Fitting a two-helix minibinder to a DjlA domain

A histidine marks one end of the binding site on our target, a co-chaperone DjlA N-terminal domain-containing protein from Zetaproteobacteria. The rest of the site combines hydrophobic helix surfaces with a cluster of acidic side chains. The binder is a 64-residue minibinder of two helices. All structures and binding effects here are computed rather than measured, and may be mistaken.

Target sequence: MFSKLKSLFNEKEEQKPEDKTHNISLAVTAVMIEIMNADDELDNNEHNAIFTAIEKRFDLSHEEVDALIVEAKTAQDKAMDLHQFTSLIIEHFSTEERIDILKELWLVAMADGKVDSYEEHMIRKLAKLIGVYHGEFIQAKIDARESSNLI

Starting binder: SIERVIRRLKFLIILTQIMILAYKRAAEMTSSPEARRYYERQAEFYEQLLADLQDLLRAAEKMQ

Here is the predicted structure of the unmutated complex.
Amino acid sequence: MFSKLKSLFNEKEEQKPEDKTHNISLAVTAVMIEIMNADDELDNNEHNAIFTAIEKRFDLSHEEVDALIVEAKTAQDKAMDLHQFTSLIIEHFSTEERIDILKELWLVAMADGKVDSYEEHMIRKLAKLIGVYHGEFIQAKIDARESSNLI
Amino acid sequence: SIERVIRRLKFLIILTQIMILAYKRAAEMTSSPEARRYYERQAEFYEQLLADLQDLLRAAEKMQ
């Protein structure tokens, strides 16, 4: 996900202010498309409401948002390359900080008392990529569940 | 469902915050002025993305 966004912007050498605003709107649109594609339960009203929020945020016409959607979809469609994201975390975060990242993600996933399979899959994948082992991963999940239940 | 979109936005907001911090730490650690400029530009990009994602989160929460 972030690799796709970074690739879209890093292909440009210098940017005018208008190009910078376009690049940000493209990144937001790409993120929202990824989120909506991962949720097969969105109905047409929810789908349209999300794109209306993008229209308002960037002061865009419906046609301009449609063009952004097409542009974002023609960006890299391959599975997100998490290695660039995780290499920075491994290089600059302690093992305890990496465990804390997982705890924060588990807390968000548990907020409604029910963990989505998408969120669980992503947390497991991230844990492996940043070198948090099974025991530490399980303890982070237990700690987040206990913090959630104290409310 | 809009509730799942909201959770996934919160999830990505946390990851974006972590990315900002990672790039800021990389900028502090490097001795190369060119690498420092690159890391600082990346942190700035993700800071702007974060602000926009937070605005979208607020908009999504109003749809509930």
């Amino acid at each position: 996900m972030f690799s796709k966004l970074k690739s879209l912007f890093n292909e440009k050498e210098e940017q005018k202010p208008e190009d910078k605003t376009h690049n940000i709107s493209l990144a937001v649109t790409a993120v929202m498309i990824e989120i909506m594609n991962a949720d097969d339960e969105l109905d047409n009203n929810e789908h349209n409401a999300i794109f209306t929020a993008i229209e308002k945020r960037f002061d865009l016409s419906h046609e301009e948002v449609d063009a952004l959607i097409v542009e974002a979809k023609t960006a890299q469609d391959k599975a997100m390359d998490l290695h660039q994201f995780t290499s920075l975390i491994i290089e600059h975060f302690s093992t305890e900080e990496r465990i804390d990242i997982l705890k924060e993600l588990w807390l968000v996933a548990m907020a409604d008392g029910k963990v989505d399979s998408y969120e669980e899959h992503m947390i497991r994948k991230l844990a492996k990529l940043i070198g948090v082992y099974h025991g530490e991963f399980i303890q982070a999940k237990i700690d987040a569940r206990e913090s959630s239940n104290l409310i | 469902s809009i509730e799942r979109v909201i959770r996934r936005l919160k999830f990505l907001i946390i990851l974006t915050q972590i990315m900002i911090l990672a790039y800021k730490r990389a900028a502090e650690m490097t001795s190369s002025p060119e690498a420092r400029r690159y890391y600082e530009r990346q942190a700035e990009f993700y800071e702007q993305l974060l602000a926009d994602l937070q605005d979208l989160l607020r908009a999504a929460e109003k749809m509930q």

Each candidate is made from the best design so far, called the reference, and compared with it. Edited residues always belong to the binder.

Val5 rests against target Ile35, Leu42 and Ile50, Arg7 pairs with target Asp112, Asp116 and Glu119, and Arg25 meets target His92 and Glu97. Do lysine in place of Val5, asparagine in place of Arg7 and isoleucine in place of Arg25 strengthen binding? No, predicted binding gets weaker. No reliable pose emerges, so lost salt bridges and a buried lysine are only possible causes.

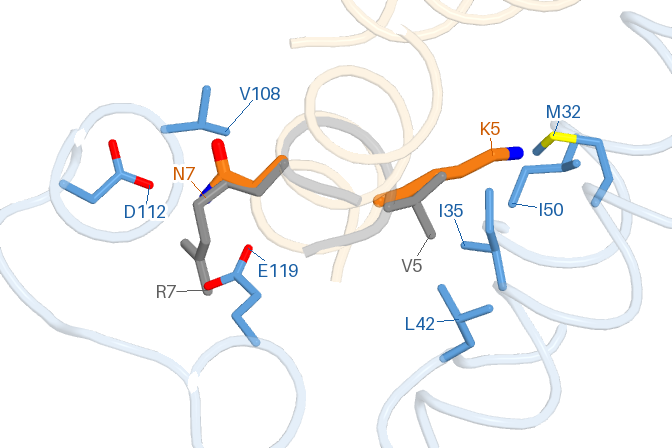
Asparagine in place of Arg7 and lysine in place of Val5, overlaid on the reference pose near target Ile35 and Asp112, with old side chains gray, new ones orange and target residues blue. In every panel, a dashed line is a polar contact in that particular model; the text counts only contacts that most of the models share.

Arg25 hydrogen-bonds to the backbone of target His92 and forms a salt bridge with target Glu97. Does glutamate in place of Arg25 weaken or strengthen the grip? It is predicted to weaken it. The binder's placement is uncertain, but an acid facing target Glu97 would probably be repelled.

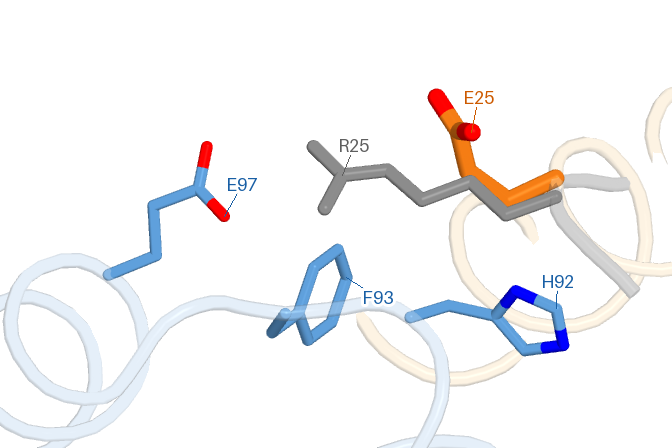
Glutamate in place of Arg25, with target His92, Phe93 and Glu97.

Val5 sits by target Ile35, Leu42 and Ile50, while Gln48 grazes target Lys20 and Ile24. Do alanine in place of Val5 and isoleucine in place of Gln48 improve complementarity? No, modelled binding is about unchanged. Ala5 only brushes target Ile50, while Ile48 lies against target Phe9 and Ile24, so loss and gain may cancel. Ties like this are not carried forward.

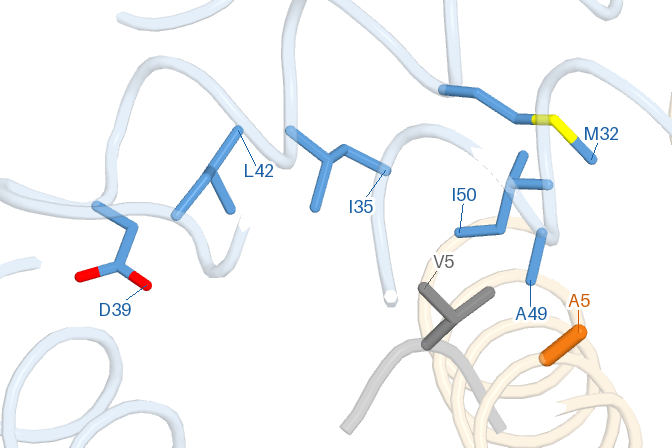
Alanine in place of Val5, with target Ile35, Leu42 and Ile50.

Ser1, just ahead of the first helix, hydrogen-bonds through its backbone to target Asp39. With threonine in place of Ser1, would the binder lose grip? No, its predicted grip stays about the same. Thr1 keeps the bond, which needs no particular side chain.

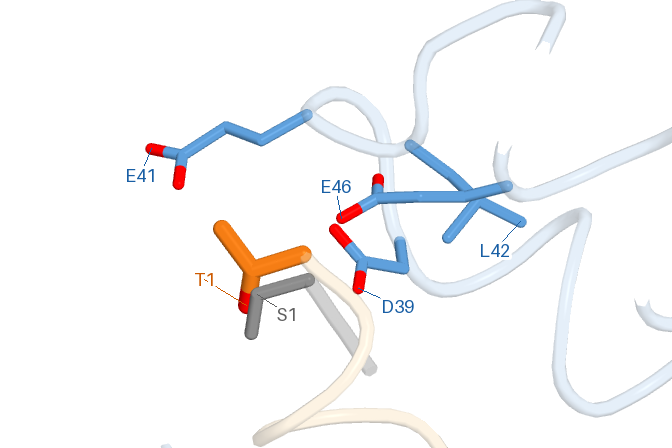
Threonine in place of Ser1, with target Asp39 and Glu41.

Tyr23, on the first helix, hydrogen-bonds to target Lys6 and touches target Leu88. Does tryptophan in place of Tyr23 render the binder less effective? No, it is predicted to be about equally effective. The larger ring meets target Gln84 and Leu88, perhaps offsetting the lost hydrogen bond.

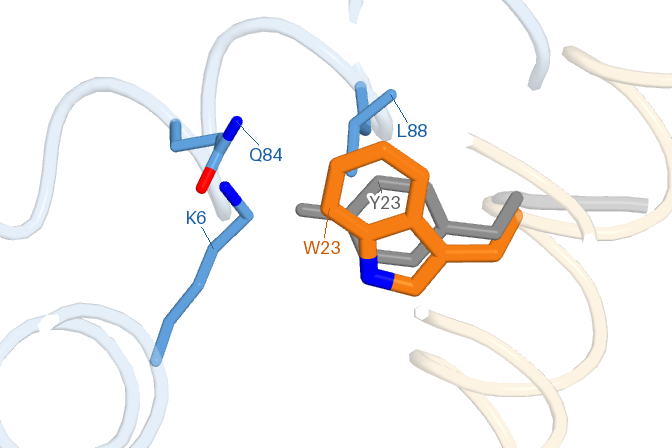
Tryptophan in place of Tyr23, with target Lys6, Gln84 and Leu88.

Return to Arg25 and its links to target His92 and Glu97. Is glutamine in place of Arg25 likely to harm binding? Yes, the prediction is that it does. No dependable pose results. Glutamine can hydrogen-bond but has no charge, which suggests that polarity alone cannot replace the salt bridge.

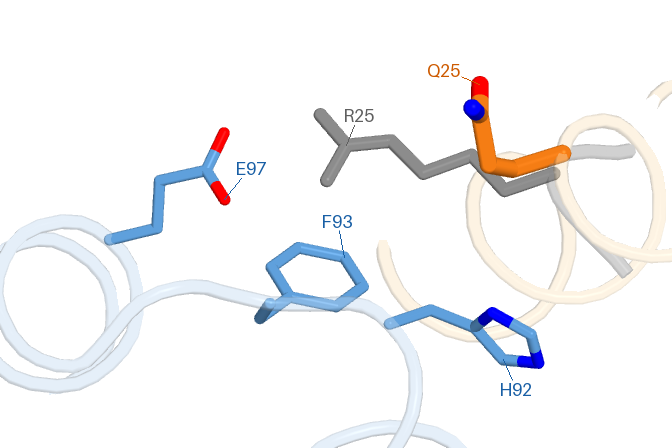
Glutamine in place of Arg25, overlaid on the reference pose near target His92 and Glu97.

Tyr23 meets target Lys6 and Leu88. On the second helix, Glu44 has no steady partner and Leu56 nestles among target Val28, Met32 and Ala53. Do glutamate in place of Tyr23, glutamine in place of Glu44 and histidine in place of Leu56 strengthen binding? No, computed binding weakens. The new contacts are uncertain. Polar groups may suit these hydrophobic surfaces poorly, but no single edit can be blamed.

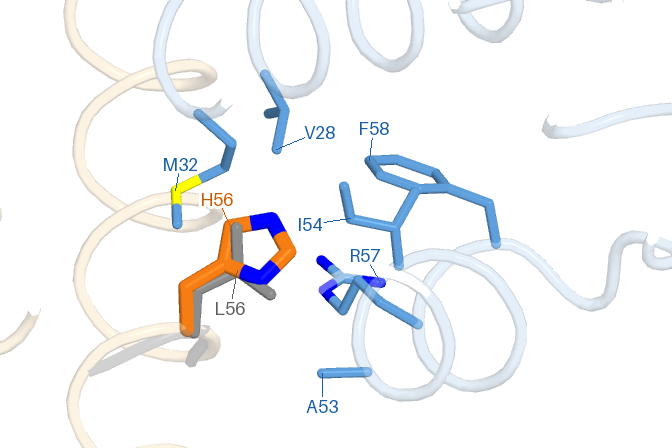
Histidine in place of Leu56, overlaid on the reference pose near target Val28, Met32 and Ala53.

Arg7 pairs with target Asp112, Asp116 and Glu119, while Asp52 pairs with target Arg57 and touches target Val28 and Phe58. Do lysine in place of Arg7 and glutamate in place of Asp52 weaken or strengthen the grip? They strengthen the predicted grip, and this becomes the reference. Lys7 gives up target Asp116 but adds hydrogen bonds to the backbones of target Ala109 and Lys114. Glu52 keeps the aspartate's partners. The new bonds may help, though either edit could be responsible.

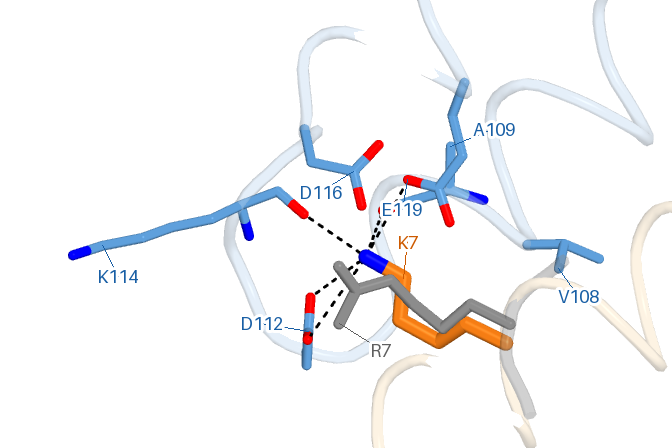
Lysine in place of Arg7, with target Ala109, Asp112, Lys114 and Glu119.

Arg8 bonds to the backbones of target Ile35 and Ala38 and pairs with target Asp116. Gln48 touches target Ile24, and Leu49 target Ala27 and Val28. Do isoleucine in place of Arg8, glutamate in place of Gln48 and tyrosine in place of Leu49 improve complementarity? No, predicted binding worsens. Ile8 retains only target Ile35, and the other two have no lasting contact, so losses on both helices may contribute.

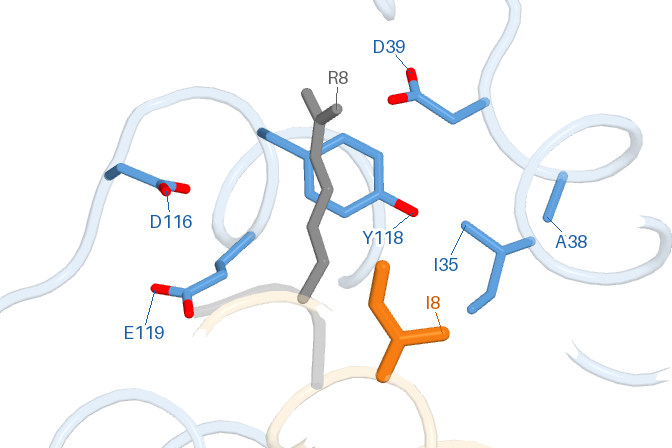
Isoleucine in place of Arg8, with target Ile35, Ala38 and Asp116.

Tyr38, on the second helix, hydrogen-bonds to target Lys6. With proline in place of Tyr38, would the binder lose grip? No, its modelled grip stays about the same. Pro38 finds no steady partner, which suggests that the bond is dispensable.

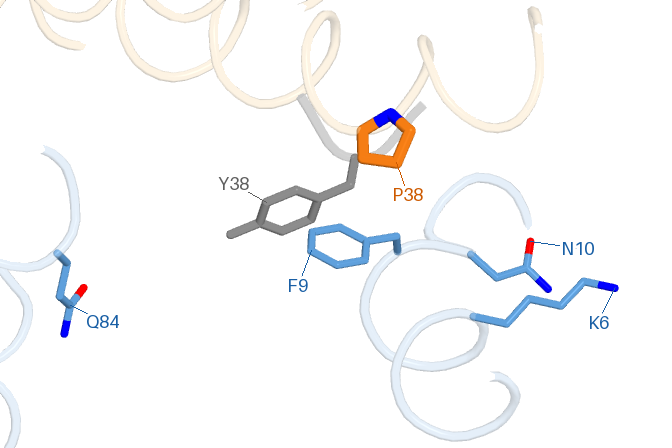
Proline in place of Tyr38, with target Lys6 and Gln84.

Leu12, on the first helix, leans on target Met1 and Ile35. Does alanine in place of Leu12 render the binder less effective? No, it is predicted to be more effective, and becomes the reference. Ala12 just grazes target Val31, and binder Arg4 gains a salt bridge to target Asp116. Less bulk may let the helix seat better.

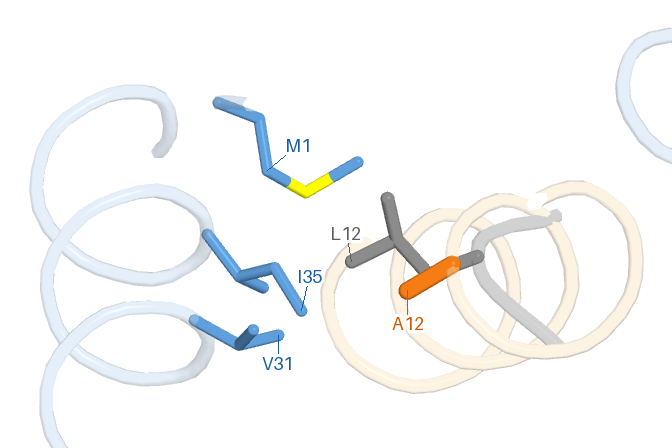
Alanine in place of Leu12, with target Met1, Val31 and Ile35.

Farther along that helix, Ala22 touches target Leu88. Is valine in place of Ala22 likely to harm binding? Yes, it is expected to. Val22 reaches target Phe85, Leu88, Ile89 and Phe93, but binder Arg4 loses its bridge to target Asp116. The branched side chain may nudge the helix out of position despite its extra contacts.

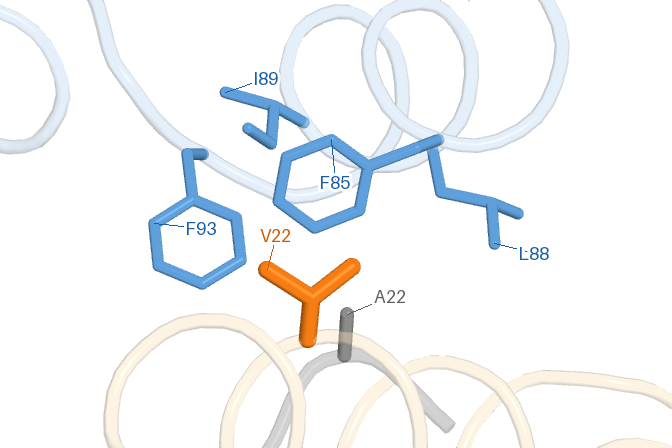
Valine in place of Ala22, with target Phe85, Leu88, Ile89 and Phe93.

Phe11 lies among target Leu105, Val108, Ala109, Glu119 and Ile123. Does methionine in place of Phe11 strengthen binding? Yes, predicted binding strengthens, and the edit joins the reference. Met11 trades target Ala109 for target Met122, and binder Arg8 gains a salt bridge to target Glu119. A flexible chain probably fits this pocket better than a rigid ring.

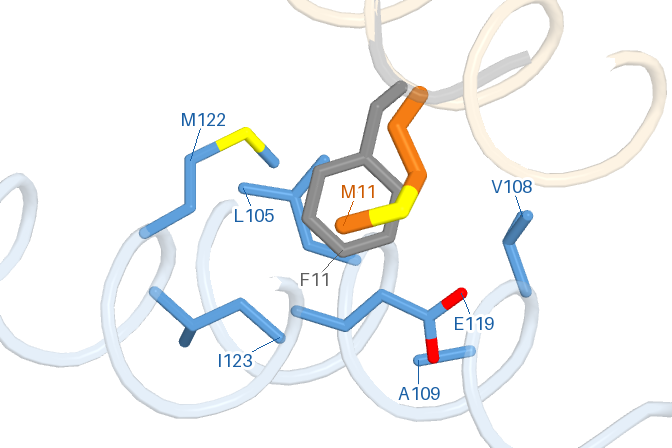
Methionine in place of Phe11, with target Leu105, Met122 and Ile123.

Glu3 has no steady partner, Ile18 touches target Phe93 and Ile101, and Glu52 pairs with target Arg57 beside target Val28 and Phe58. Do arginine in place of Glu3, alanine in place of Ile18 and alanine in place of Glu52 weaken or strengthen the grip? They strengthen the computed grip, and all enter the reference. Arg3 skims target Asp112, Ala18 keeps both neighbors, and Ala52 loses the salt bridge and nearly all contact. A more positive binder may suit this acidic target, but the contacts do not settle the cause.

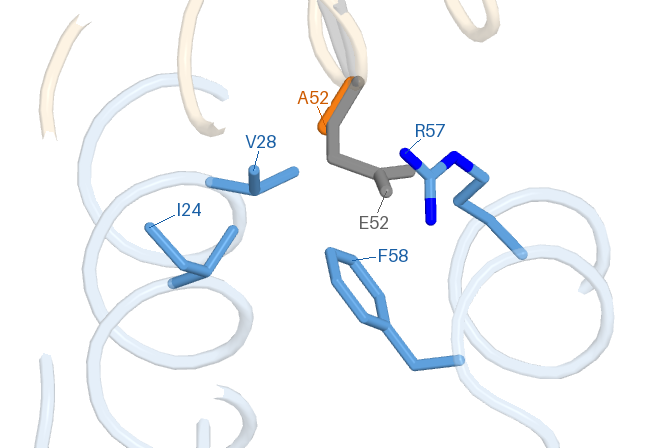
Alanine in place of Glu52, with target Val28, Arg57 and Phe58.

Ala52 hardly reaches target Val28, Arg57 and Phe58, while Asp55 forms a salt bridge with that arginine. Do valine in place of Ala52 and arginine in place of Asp55 improve complementarity? No, modelled binding worsens. Val52 makes fuller contact, but Arg55 puts a positive charge beside target Arg57, and binder Leu56 loses some packing. Repulsion is plausible, as is crowding by the valine.

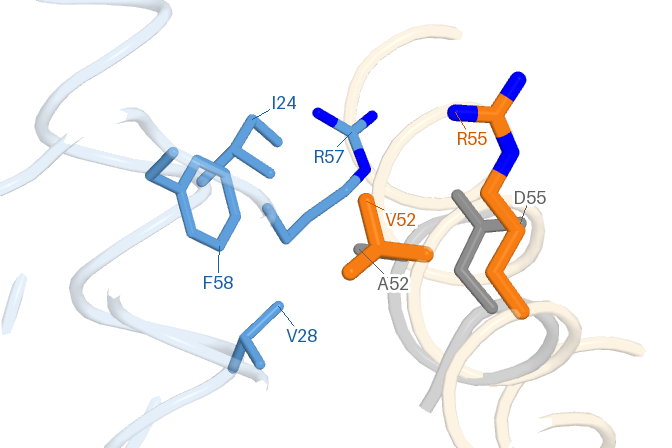
Valine in place of Ala52 and arginine in place of Asp55, with target Val28, Arg57 and Phe58.

Arg25 still engages target His92 and Glu97. With leucine in place of Arg25, would the binder lose grip? Yes, its predicted grip loosens greatly. Leu25 rests on target His92 and Phe93, but hydrophobic contact apparently cannot make up for the missing salt bridge and hydrogen bond.

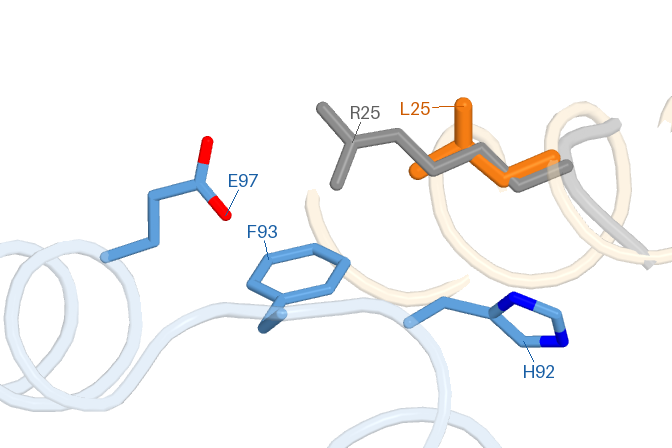
Leucine in place of Arg25, with target His92, Phe93 and Glu97.

Met29 touches target His92, Glu44 brushes target Lys20, and Asp55 pairs with target Arg57. Do serine in place of Met29, lysine in place of Glu44 and glutamate in place of Asp55 render the binder less effective? No, it is predicted to be about equally effective. Ser29 scarcely reaches the histidine and Lys44 has no stable partner. Glu55 preserves the salt bridge, which may be the contact that counts here.

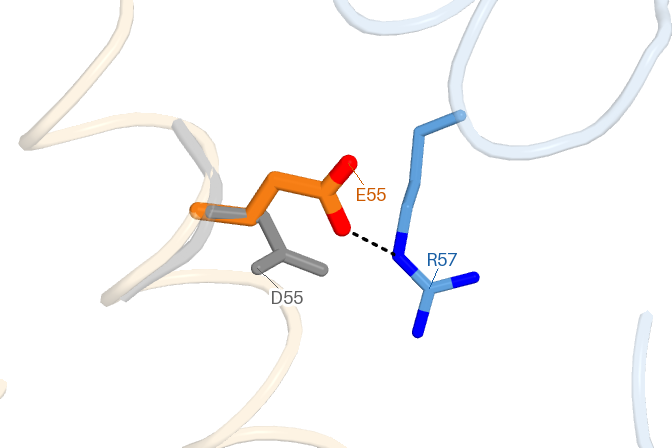
Glutamate in place of Asp55, with target Arg57.

Arg4 pairs with target Asp39, Asp40, Glu41 and Asp116, and Arg8 with target Asp116 and Glu119. Are proline in place of Arg4 and valine in place of Arg8 likely to harm binding? Yes, harm is predicted. Pro4 touches target Asp39 and Val8 meets target Ile35 and Met122, but the salt bridges vanish. That loss probably matters, and proline may also disturb the helix.

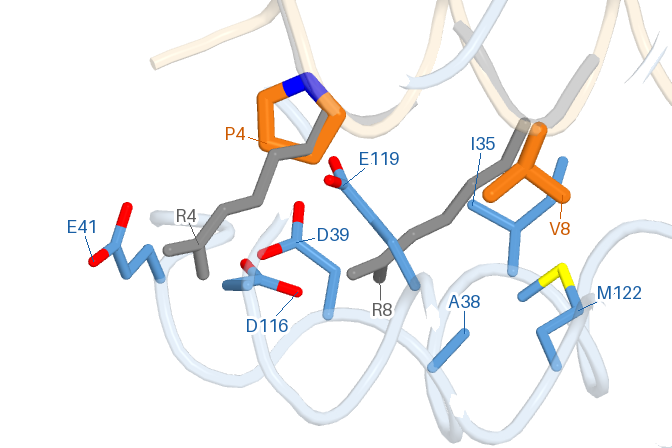
Valine in place of Arg8 and proline in place of Arg4, with target Ile35, Asp39, Asp116 and Glu119.

The best design overall carries Arg3, Lys7, Met11, Ala12, Ala18 and Ala52, and is predicted to bind far better than the start.

Its sequence: SIRRVIKRLKMAIILTQAMILAYKRAAEMTSSPEARRYYERQAEFYEQLLAALQDLLRAAEKMQ

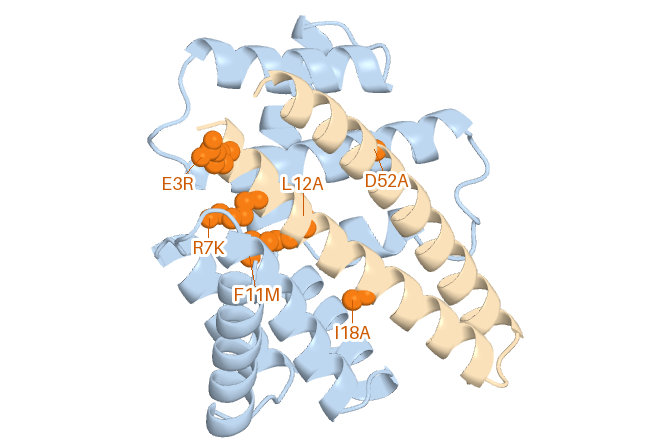
The whole final complex, with the target pale blue, the binder pale orange and side chains that differ from the start as orange spheres.

The predictions favor a first helix with positive charge toward both ends. The clearest case is binder Arg25, facing target His92 and Glu97, where glutamate, glutamine and leucine each fare worse. Binder Arg4, Lys7 and Arg8 engage the acidic cluster, though their support comes from combined edits. Between these ends, the predictions favor hydrophobic side chains of modest bulk: methionine at binder position 11 and alanine at 12 and 22.

On the second helix, the favored designs keep Leu49 and Leu56 against the surface around target Val28, and an acid at binder position 55 facing target Arg57, while binder position 52 can do without one. The predictions argue against stripping positive charge from the first helix's contacts, placing like charges face to face, and adding bulk merely to touch more of the target.